A phenylalanine lies exposed on a strand of the target, an SRPBCC domain-containing protein from Burkholderia, with a tyrosine and acidic side chains nearby. A 76-residue minibinder meets this surface with its first and fourth helices.

Target sequence: MRGMRRPHRATHPPGPPASARVFPAAAARPSARARGAILTLNLTRYAAMTKPSNLVTSITVAIDAPASVVWEVLTDFPRYGEWNTFCVGLETTGRIGDFVYMQVRIPGTETVIPVNEILVACEPERLLSWEQRPTDANKDAARRDQYVEADGAERCRYFTTDQFLGINAETIMREHGGWVKQGFDQCARDVKQRAEALHAARRRKSA

Starting binder: GKAERLQFAMRILRKLSADQGDPEYEALTSVEEFEERLEAAKKKVESGKASEAEKIFYGFLDAAVATLEEAAALPD

Modelled complex:
Amino acid sequence: MRGMRRPHRATHPPGPPASARVFPAAAARPSARARGAILTLNLTRYAAMTKPSNLVTSITVAIDAPASVVWEVLTDFPRYGEWNTFCVGLETTGRIGDFVYMQVRIPGTETVIPVNEILVACEPERLLSWEQRPTDANKDAARRDQYVEADGAERCRYFTTDQFLGINAETIMREHGGWVKQGFDQCARDVKQRAEALHAARRRKSA
Amino acid sequence: GKAERLQFAMRILRKLSADQGDPEYEALTSVEEFEERLEAAKKKVESGKASEAEKIFYGFLDAAVATLEEAAALPD
Repeated sequence: MRGMRRPHRATHPPGPPASARVFPAAAARPSARARGAILTLNLTRYAAMTKPSNLVTSITVAIDAPASVVWEVLTDFPRYGEWNTFCVGLETTGRIGDFVYMQVRIPGTETVIPVNEILVACEPERLLSWEQRPTDANKDAARRDQYVEADGAERCRYFTTDQFLGINAETIMREHGGWVKQGFDQCARDVKQRAEALHAARRRKSA
Repeated sequence: GKAERLQFAMRILRKLSADQGDPEYEALTSVEEFEERLEAAKKKVESGKASEAEKIFYGFLDAAVATLEEAAALPD
């Protein structure tokens, strides 16, 4: 998708055009600037980050585990299939600028689609982000951010967002934003469940 | 370096091609060949002559170009 791709809908019977297009569609973004151009910060871009159209935001989960434990869960990329019911597989080097190759399950179905993006933030215990870059050729650009917020030494909060940025952003939001929201809410619950289980197990061993 | 980063990108693109049935990447064996395919696909898309499969492929190519640009900016 988006934020990758995919897919050609006709050559992949179970790879639905809709899911491959969950990140496919239009935006009036400065696409020429995204092709290795300067991603110049400006006041318009800052304002768009506060509550823009075409933004999916998950529920915020309160987690009875330290932010460090949640960070371990989020960055243990080879084990995503053990706990994450939305992103059931993930492969990346963890290096900023490298691909993040994912297998994403459409919520409520057995359909899994490949999604390939670029890792753009990996800030310990705070922010994990990847994106399909906005360009003239990538009408389906999107930015995924995952936020961790410490709440004392033994608790934290997590939520995740997807900003549709390409020429097709309004169409993607209308046609697919609902199931993306459902998937992100489930992911947030999965993060909570995994992190609390790990933390509890560690406290039992330390007791 | 750039070559290692490109080899990882090529491996991922081969996996995407296999998942999508797009044979254009199944045969890629070199960084140079990969870069040639990137440029050719970009030109087809920009000229409006790309098939739907080629447009999907170019979306993945654009991500690969971004990966190469990020790698080129990093120290060895």

All structures and binding effects here are computed predictions, not experimental findings. Each variant is compared with its parent, the best design so far, and all swaps are in the binder.

## Variant 1

Do R5M and Q20M raise binding?

Prediction: They don't; they lower it. In the parent, binder R5 forms a salt bridge with target D98 and hydrogen-bonds to the neighbouring backbone. Methionine can do neither, a possible explanation, though the variant cannot be placed reliably.

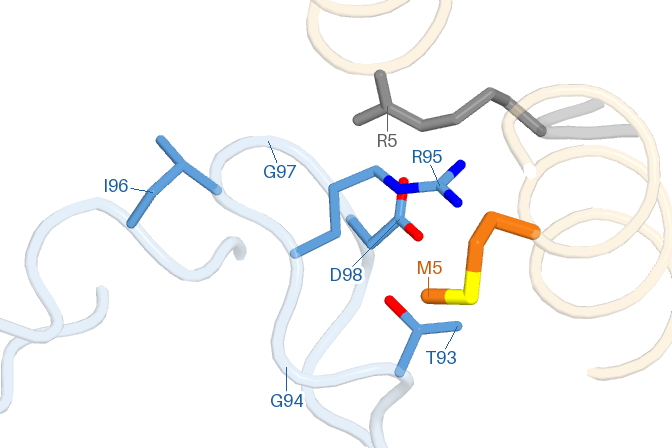
R5M near target R95, I96, G97 and D98, with the old side chain gray, the new orange and target residues blue. Only one of the repeated predictions is pictured each time, with dashes for its possible hydrogen bonds; a bond that most other predictions lack is treated as absent in the text.

## Variant 2

Does the A9N, L16F, I56F variant enhance binding?

Prediction: Yes, greatly, and it becomes the parent. Binder N9 keeps alanine's contact with target F99 and adds hydrogen bonds to D98 and the F99 backbone. The larger F16 reaches target V115, and F56 meets target D140. Any of the three may contribute.

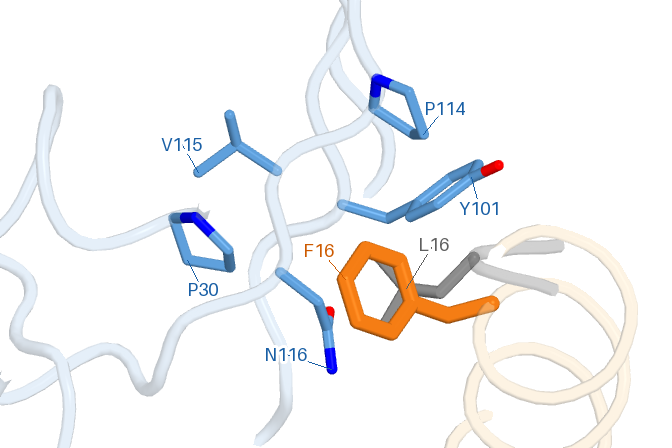
L16F beside target Y101, P114, V115 and N116.

## Variant 3

Does the N9H, G21Q variant bind less or more avidly than the parent?

Prediction: Far less avidly. Histidine still bonds to target D98 but loses the F99 backbone, suggesting that asparagine's amide fits better. Binder position 21 makes no lasting contact, though losing glycine could strain its loop.

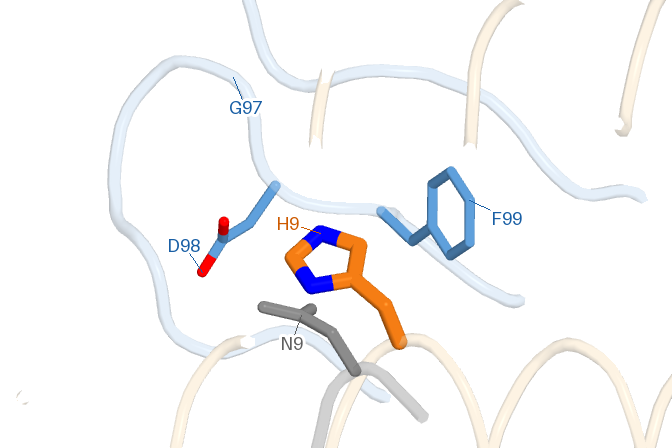
N9H beside target G97, D98 and F99.

## Variant 4

How does the L13F, R37V variant stack up against the parent?

Prediction: Far behind it. Either residue at binder position 13 only grazes target F99, and position 37 stays off the interface. The binder sits differently, but these contacts do not explain the loss.

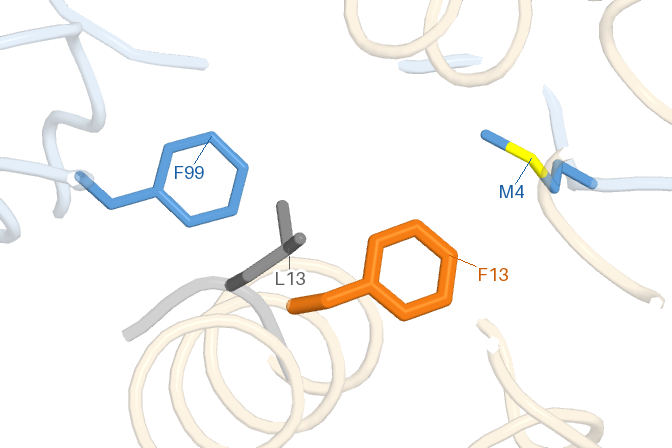
L13F near target M4 and F99.

## Variant 5

Would adopting Q20N, E35V and F60L improve our hit?

Prediction: No, it is a setback. Binder position 60 trades target N116 for Q132, position 20 drifts from its light contact with target P114, and position 35 remains unengaged. Binder F8 also loses target F99, so the cost may be spread out.

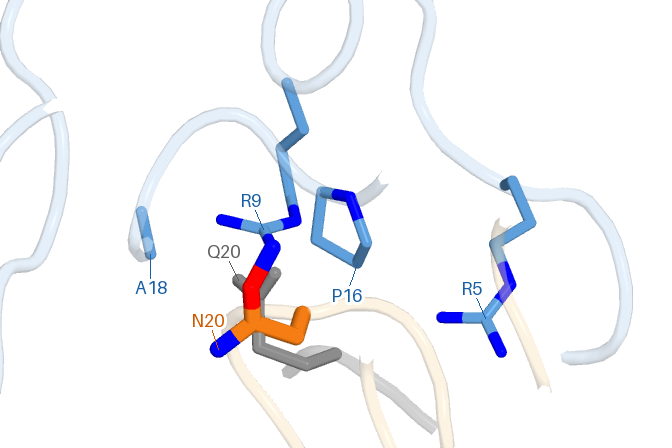
Q20N near target R5, R9, P16 and A18.

## Variant 6

Do F16Y and A71I raise binding?

Prediction: They do, and both carry forward. Tyrosine keeps the ring's contacts with target Y101, P114, V115 and N116, while I71 brushes target G97 and D98. Binder I12 gains target E91 as the pose shifts. Neither swap can take sole credit.

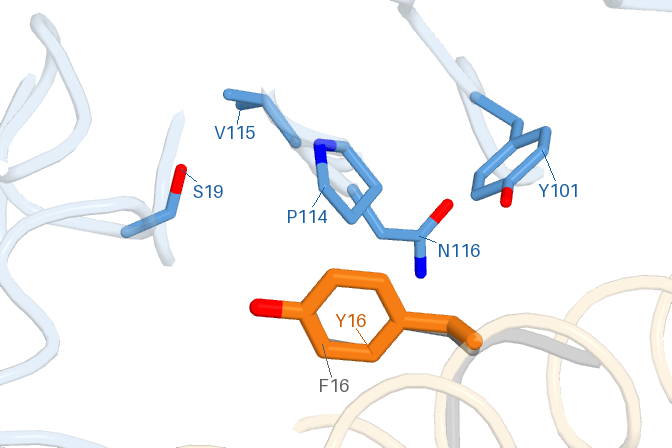
F16Y against target Y101, P114, V115 and N116.

## Variant 7

Does the I12Y, F57N variant enhance binding?

Prediction: No, it reduces binding. Y12 gains a hydrogen bond to the backbone of target T93, but binder F8 loses target T92 and binder R11 loses its salt bridge to E91. The ring may crowd its neighbours. F57N gives up only a glancing contact.

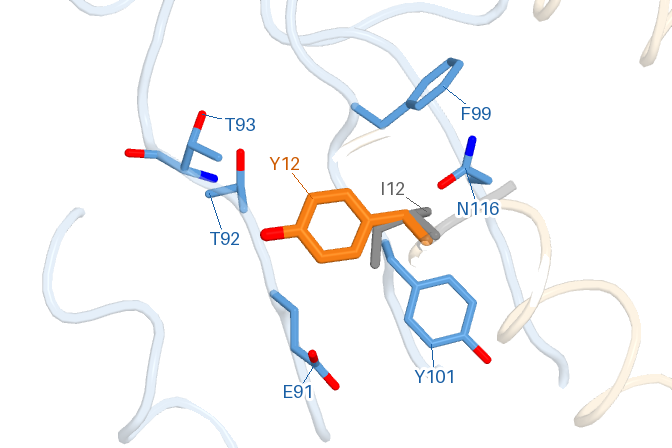
I12Y among target E91, T92, T93, F99 and Y101.

## Variant 8

Does the D22F, F60K variant bind less or more avidly than the parent?

Prediction: More avidly, making it the new parent. Where F60 rests against target N116, lysine hydrogen-bonds to target Q132 and N138, whose amides suit its amino group. F22 has no lasting contact, so lysine is the likelier contributor, though it is not tested alone.

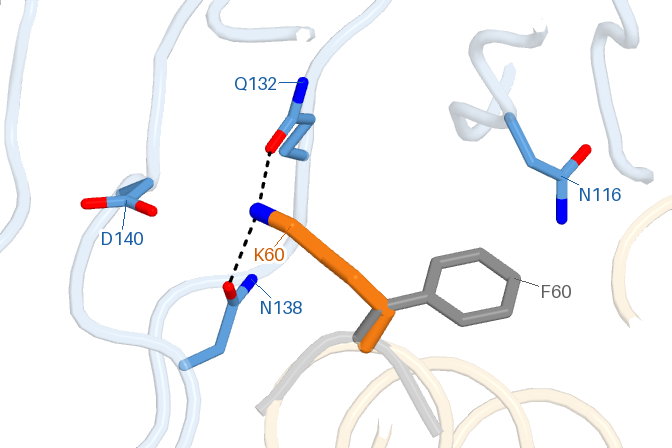
F60K among target N116, Q132, N138 and D140.

## Variant 9

How does the N9V, I12F variant stack up against the parent?

Prediction: Far behind it. No dependable pose emerges, so any reason is inferred. Valine cannot make asparagine's hydrogen bonds to target D98 and F99, and phenylalanine may be too bulky where I12 meets target E91, F99 and Y101.

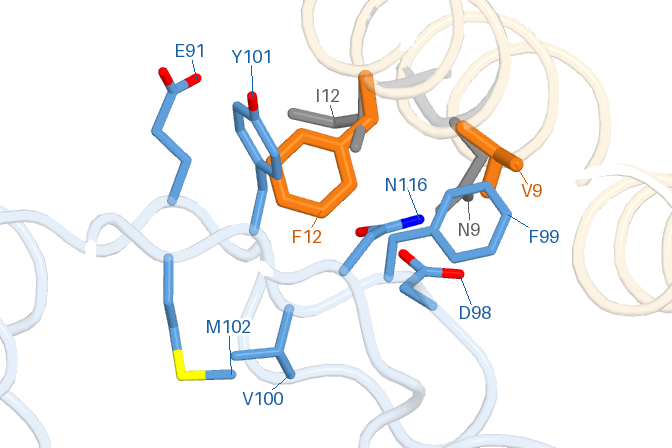
I12F and N9V near target E91, D98, F99 and Y101.

## Variant 10

Would adopting Y16I, D62N and T67F improve our hit?

Prediction: No, it is a large setback. N62 loses the hydrogen bond to target T135, while F67 loses one to target R133 along with contact with F99. I16 keeps tyrosine's partners, so the lost polar bonds may matter more.

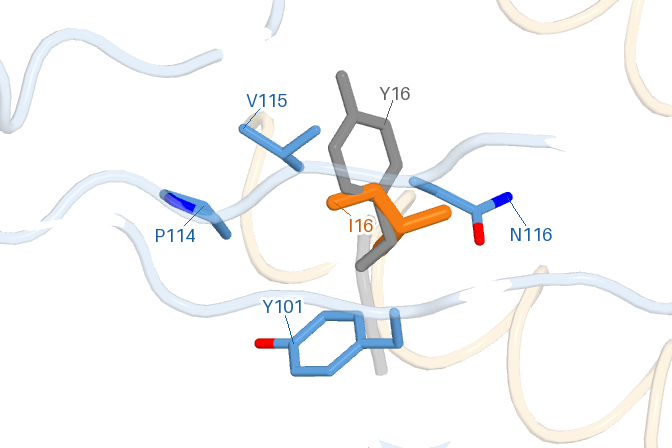
Y16I beside target Y101, P114, V115 and N116.

## Variant 11

Do Y16Q, A63T and A64W raise binding?

Prediction: They don't; they lower it. Q16 hydrogen-bonds to target N116 but leaves P114, T63 eases off target N138, and W64 adds contact with target N116. The extra bulk may displace helix 4, since binder Y58 loses target A137 and D62 its bond to T135.

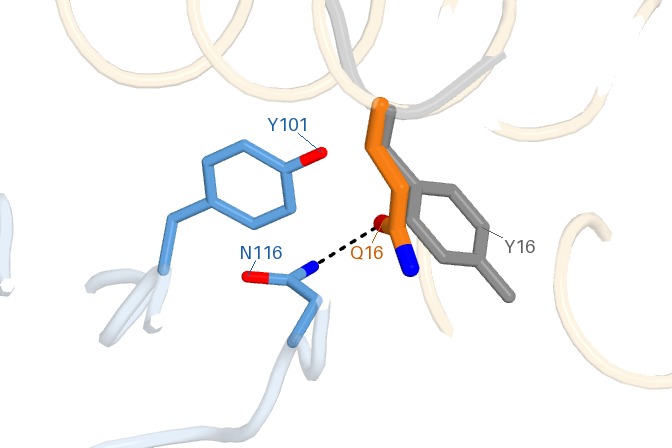
Y16Q beside target Y101 and N116.

## Variant 12

Does the D19Y, A63L variant enhance binding?

Prediction: No, binding is essentially unaltered, and the parent stays. Leucine exchanges target N138 for I118, Q132 and R133, while Y19 forfeits the hydrogen bond to target Y101. Polar links to target E91 and T135 also go, perhaps cancelling the new packing.

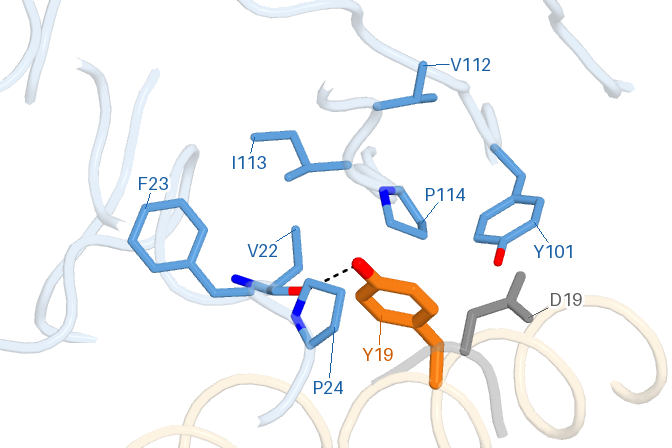
D19Y near target Y101, V112, I113 and P114.

## Variant 13

Does the I12L, A66D variant bind less or more avidly than the parent?

Prediction: About equally avidly, so neither swap is kept. Leucine, similar in size and greasiness to isoleucine, covers the same target residues, E91, F99 and Y101. D66 forms no steady salt bridge despite the nearby target R133.

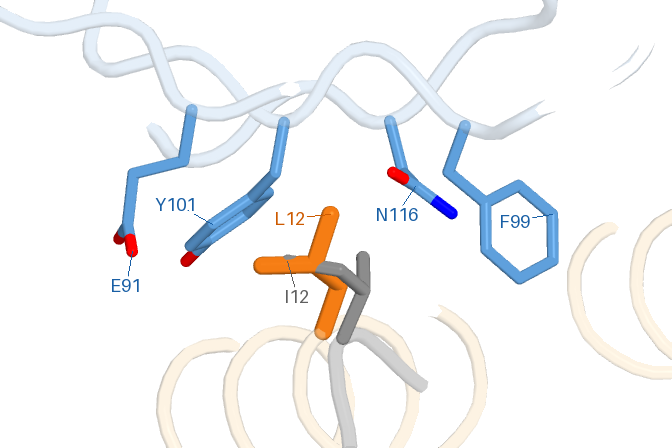
I12L against target E91, F99 and Y101.

## Variant 14

How does the R11I, A66I, I71T variant stack up against the parent?

Prediction: Roughly level, and the parent stays. I11 drops the salt bridge to target E91, I66 settles against target R133, and T71 skims target D98. Either the bridge matters little or the new packing offsets its loss.

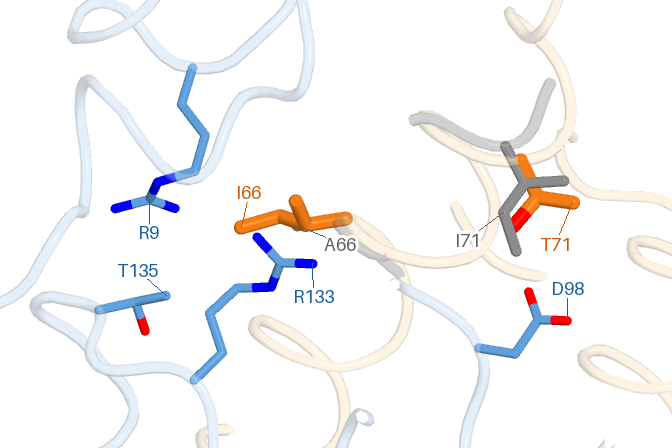
A66I and I71T near target D98, R133 and T135.

## Variant 15

Would adopting R5K, E52Q and A63T improve our hit?

Prediction: No, it is a lateral change and is not kept. Lysine preserves the salt bridge to target D98. It loses the bond to the target's I96 backbone but also avoids the like charge of R95, plausibly an even trade. T63 still meets target N138, and position 52 stays unengaged.

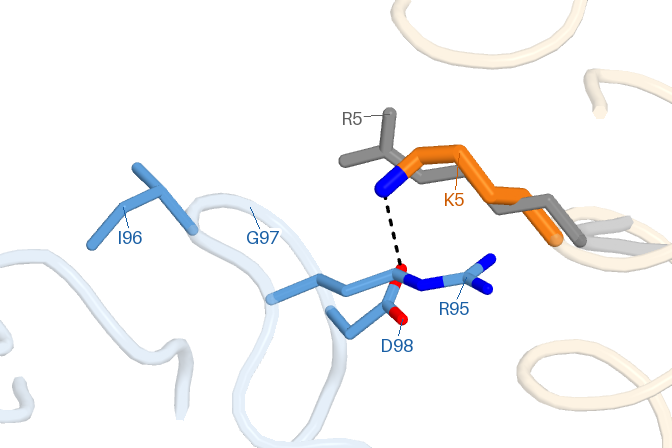
R5K near target R95, I96, G97 and D98.

## Variant 16

Do Q20Y and K60I raise binding?

Prediction: They don't; they lower it sharply. Y20 gains a hydrogen bond to target Q103, but isoleucine cannot keep lysine's bonds to target Q132 and N138. It lies against target Y101 in a different pose, suggesting that K60 helps position helix 4.

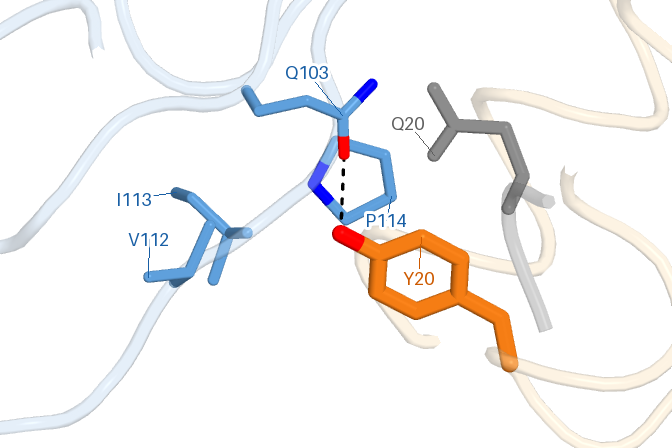
Q20Y beside target Q103, V112, I113 and P114.

## Variant 17

Does the A3E, R5M, Q20M variant enhance binding?

Prediction: No, binding is about the same, and the parent stays. M5 touches target R95 without charge repulsion but loses the D98 salt bridge. M20 keeps target P114, and E3 has no lasting partner. The same methionines hurt in variant 1, so the swaps kept since then, or A3E, may compensate.

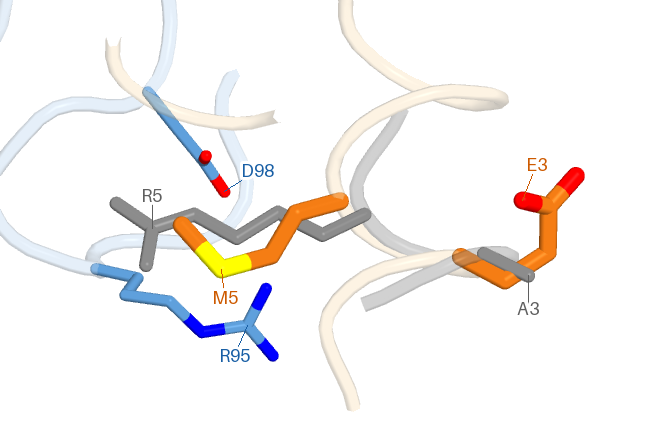
R5M and A3E with target R95 and D98.

## The overall best

Which design comes out on top?

Prediction: Variant 8, far ahead of the start and with a confidently modelled interface. It carries A9N, L16Y, D22F, I56F, F60K and A71I.

Final binder: GKAERLQFNMRILRKYSADQGFPEYEALTSVEEFEERLEAAKKKVESGKASEAEKFFYGKLDAAVATLEEIAALPD

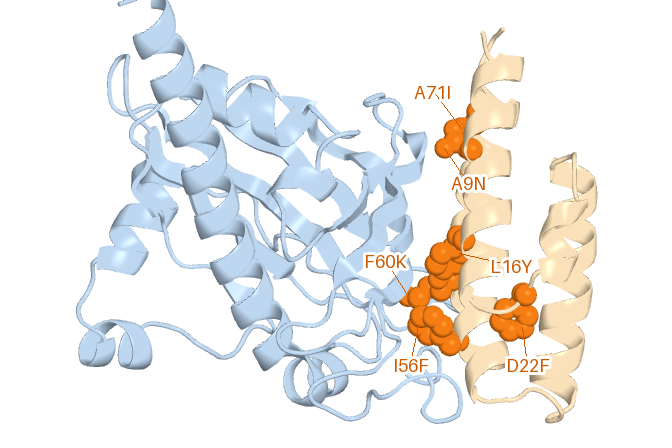
The final complex, with the target pale blue, the binder pale orange and side chains that differ from the start as orange spheres.

## What does this target want from a binder?

On binder helix 1, the predictions favor asparagine at 9 to bond with target D98 and the F99 backbone, isoleucine or leucine at 12 over target F99 and Y101, and an aromatic ring at 16 against target Y101, P114 and N116. On helix 4, they favor polar side chains: lysine at 60 for target Q132 and N138, aspartate at 62 for T135, and threonine at 67 for R133.

The salt bridges from binder positions 5 and 11 appear negotiable in the best design. The predictions discourage rings at 12, histidine or valine at 9, and greasy replacements at 60 or 67. Because every variant combines swaps, each of these preferences remains an inference.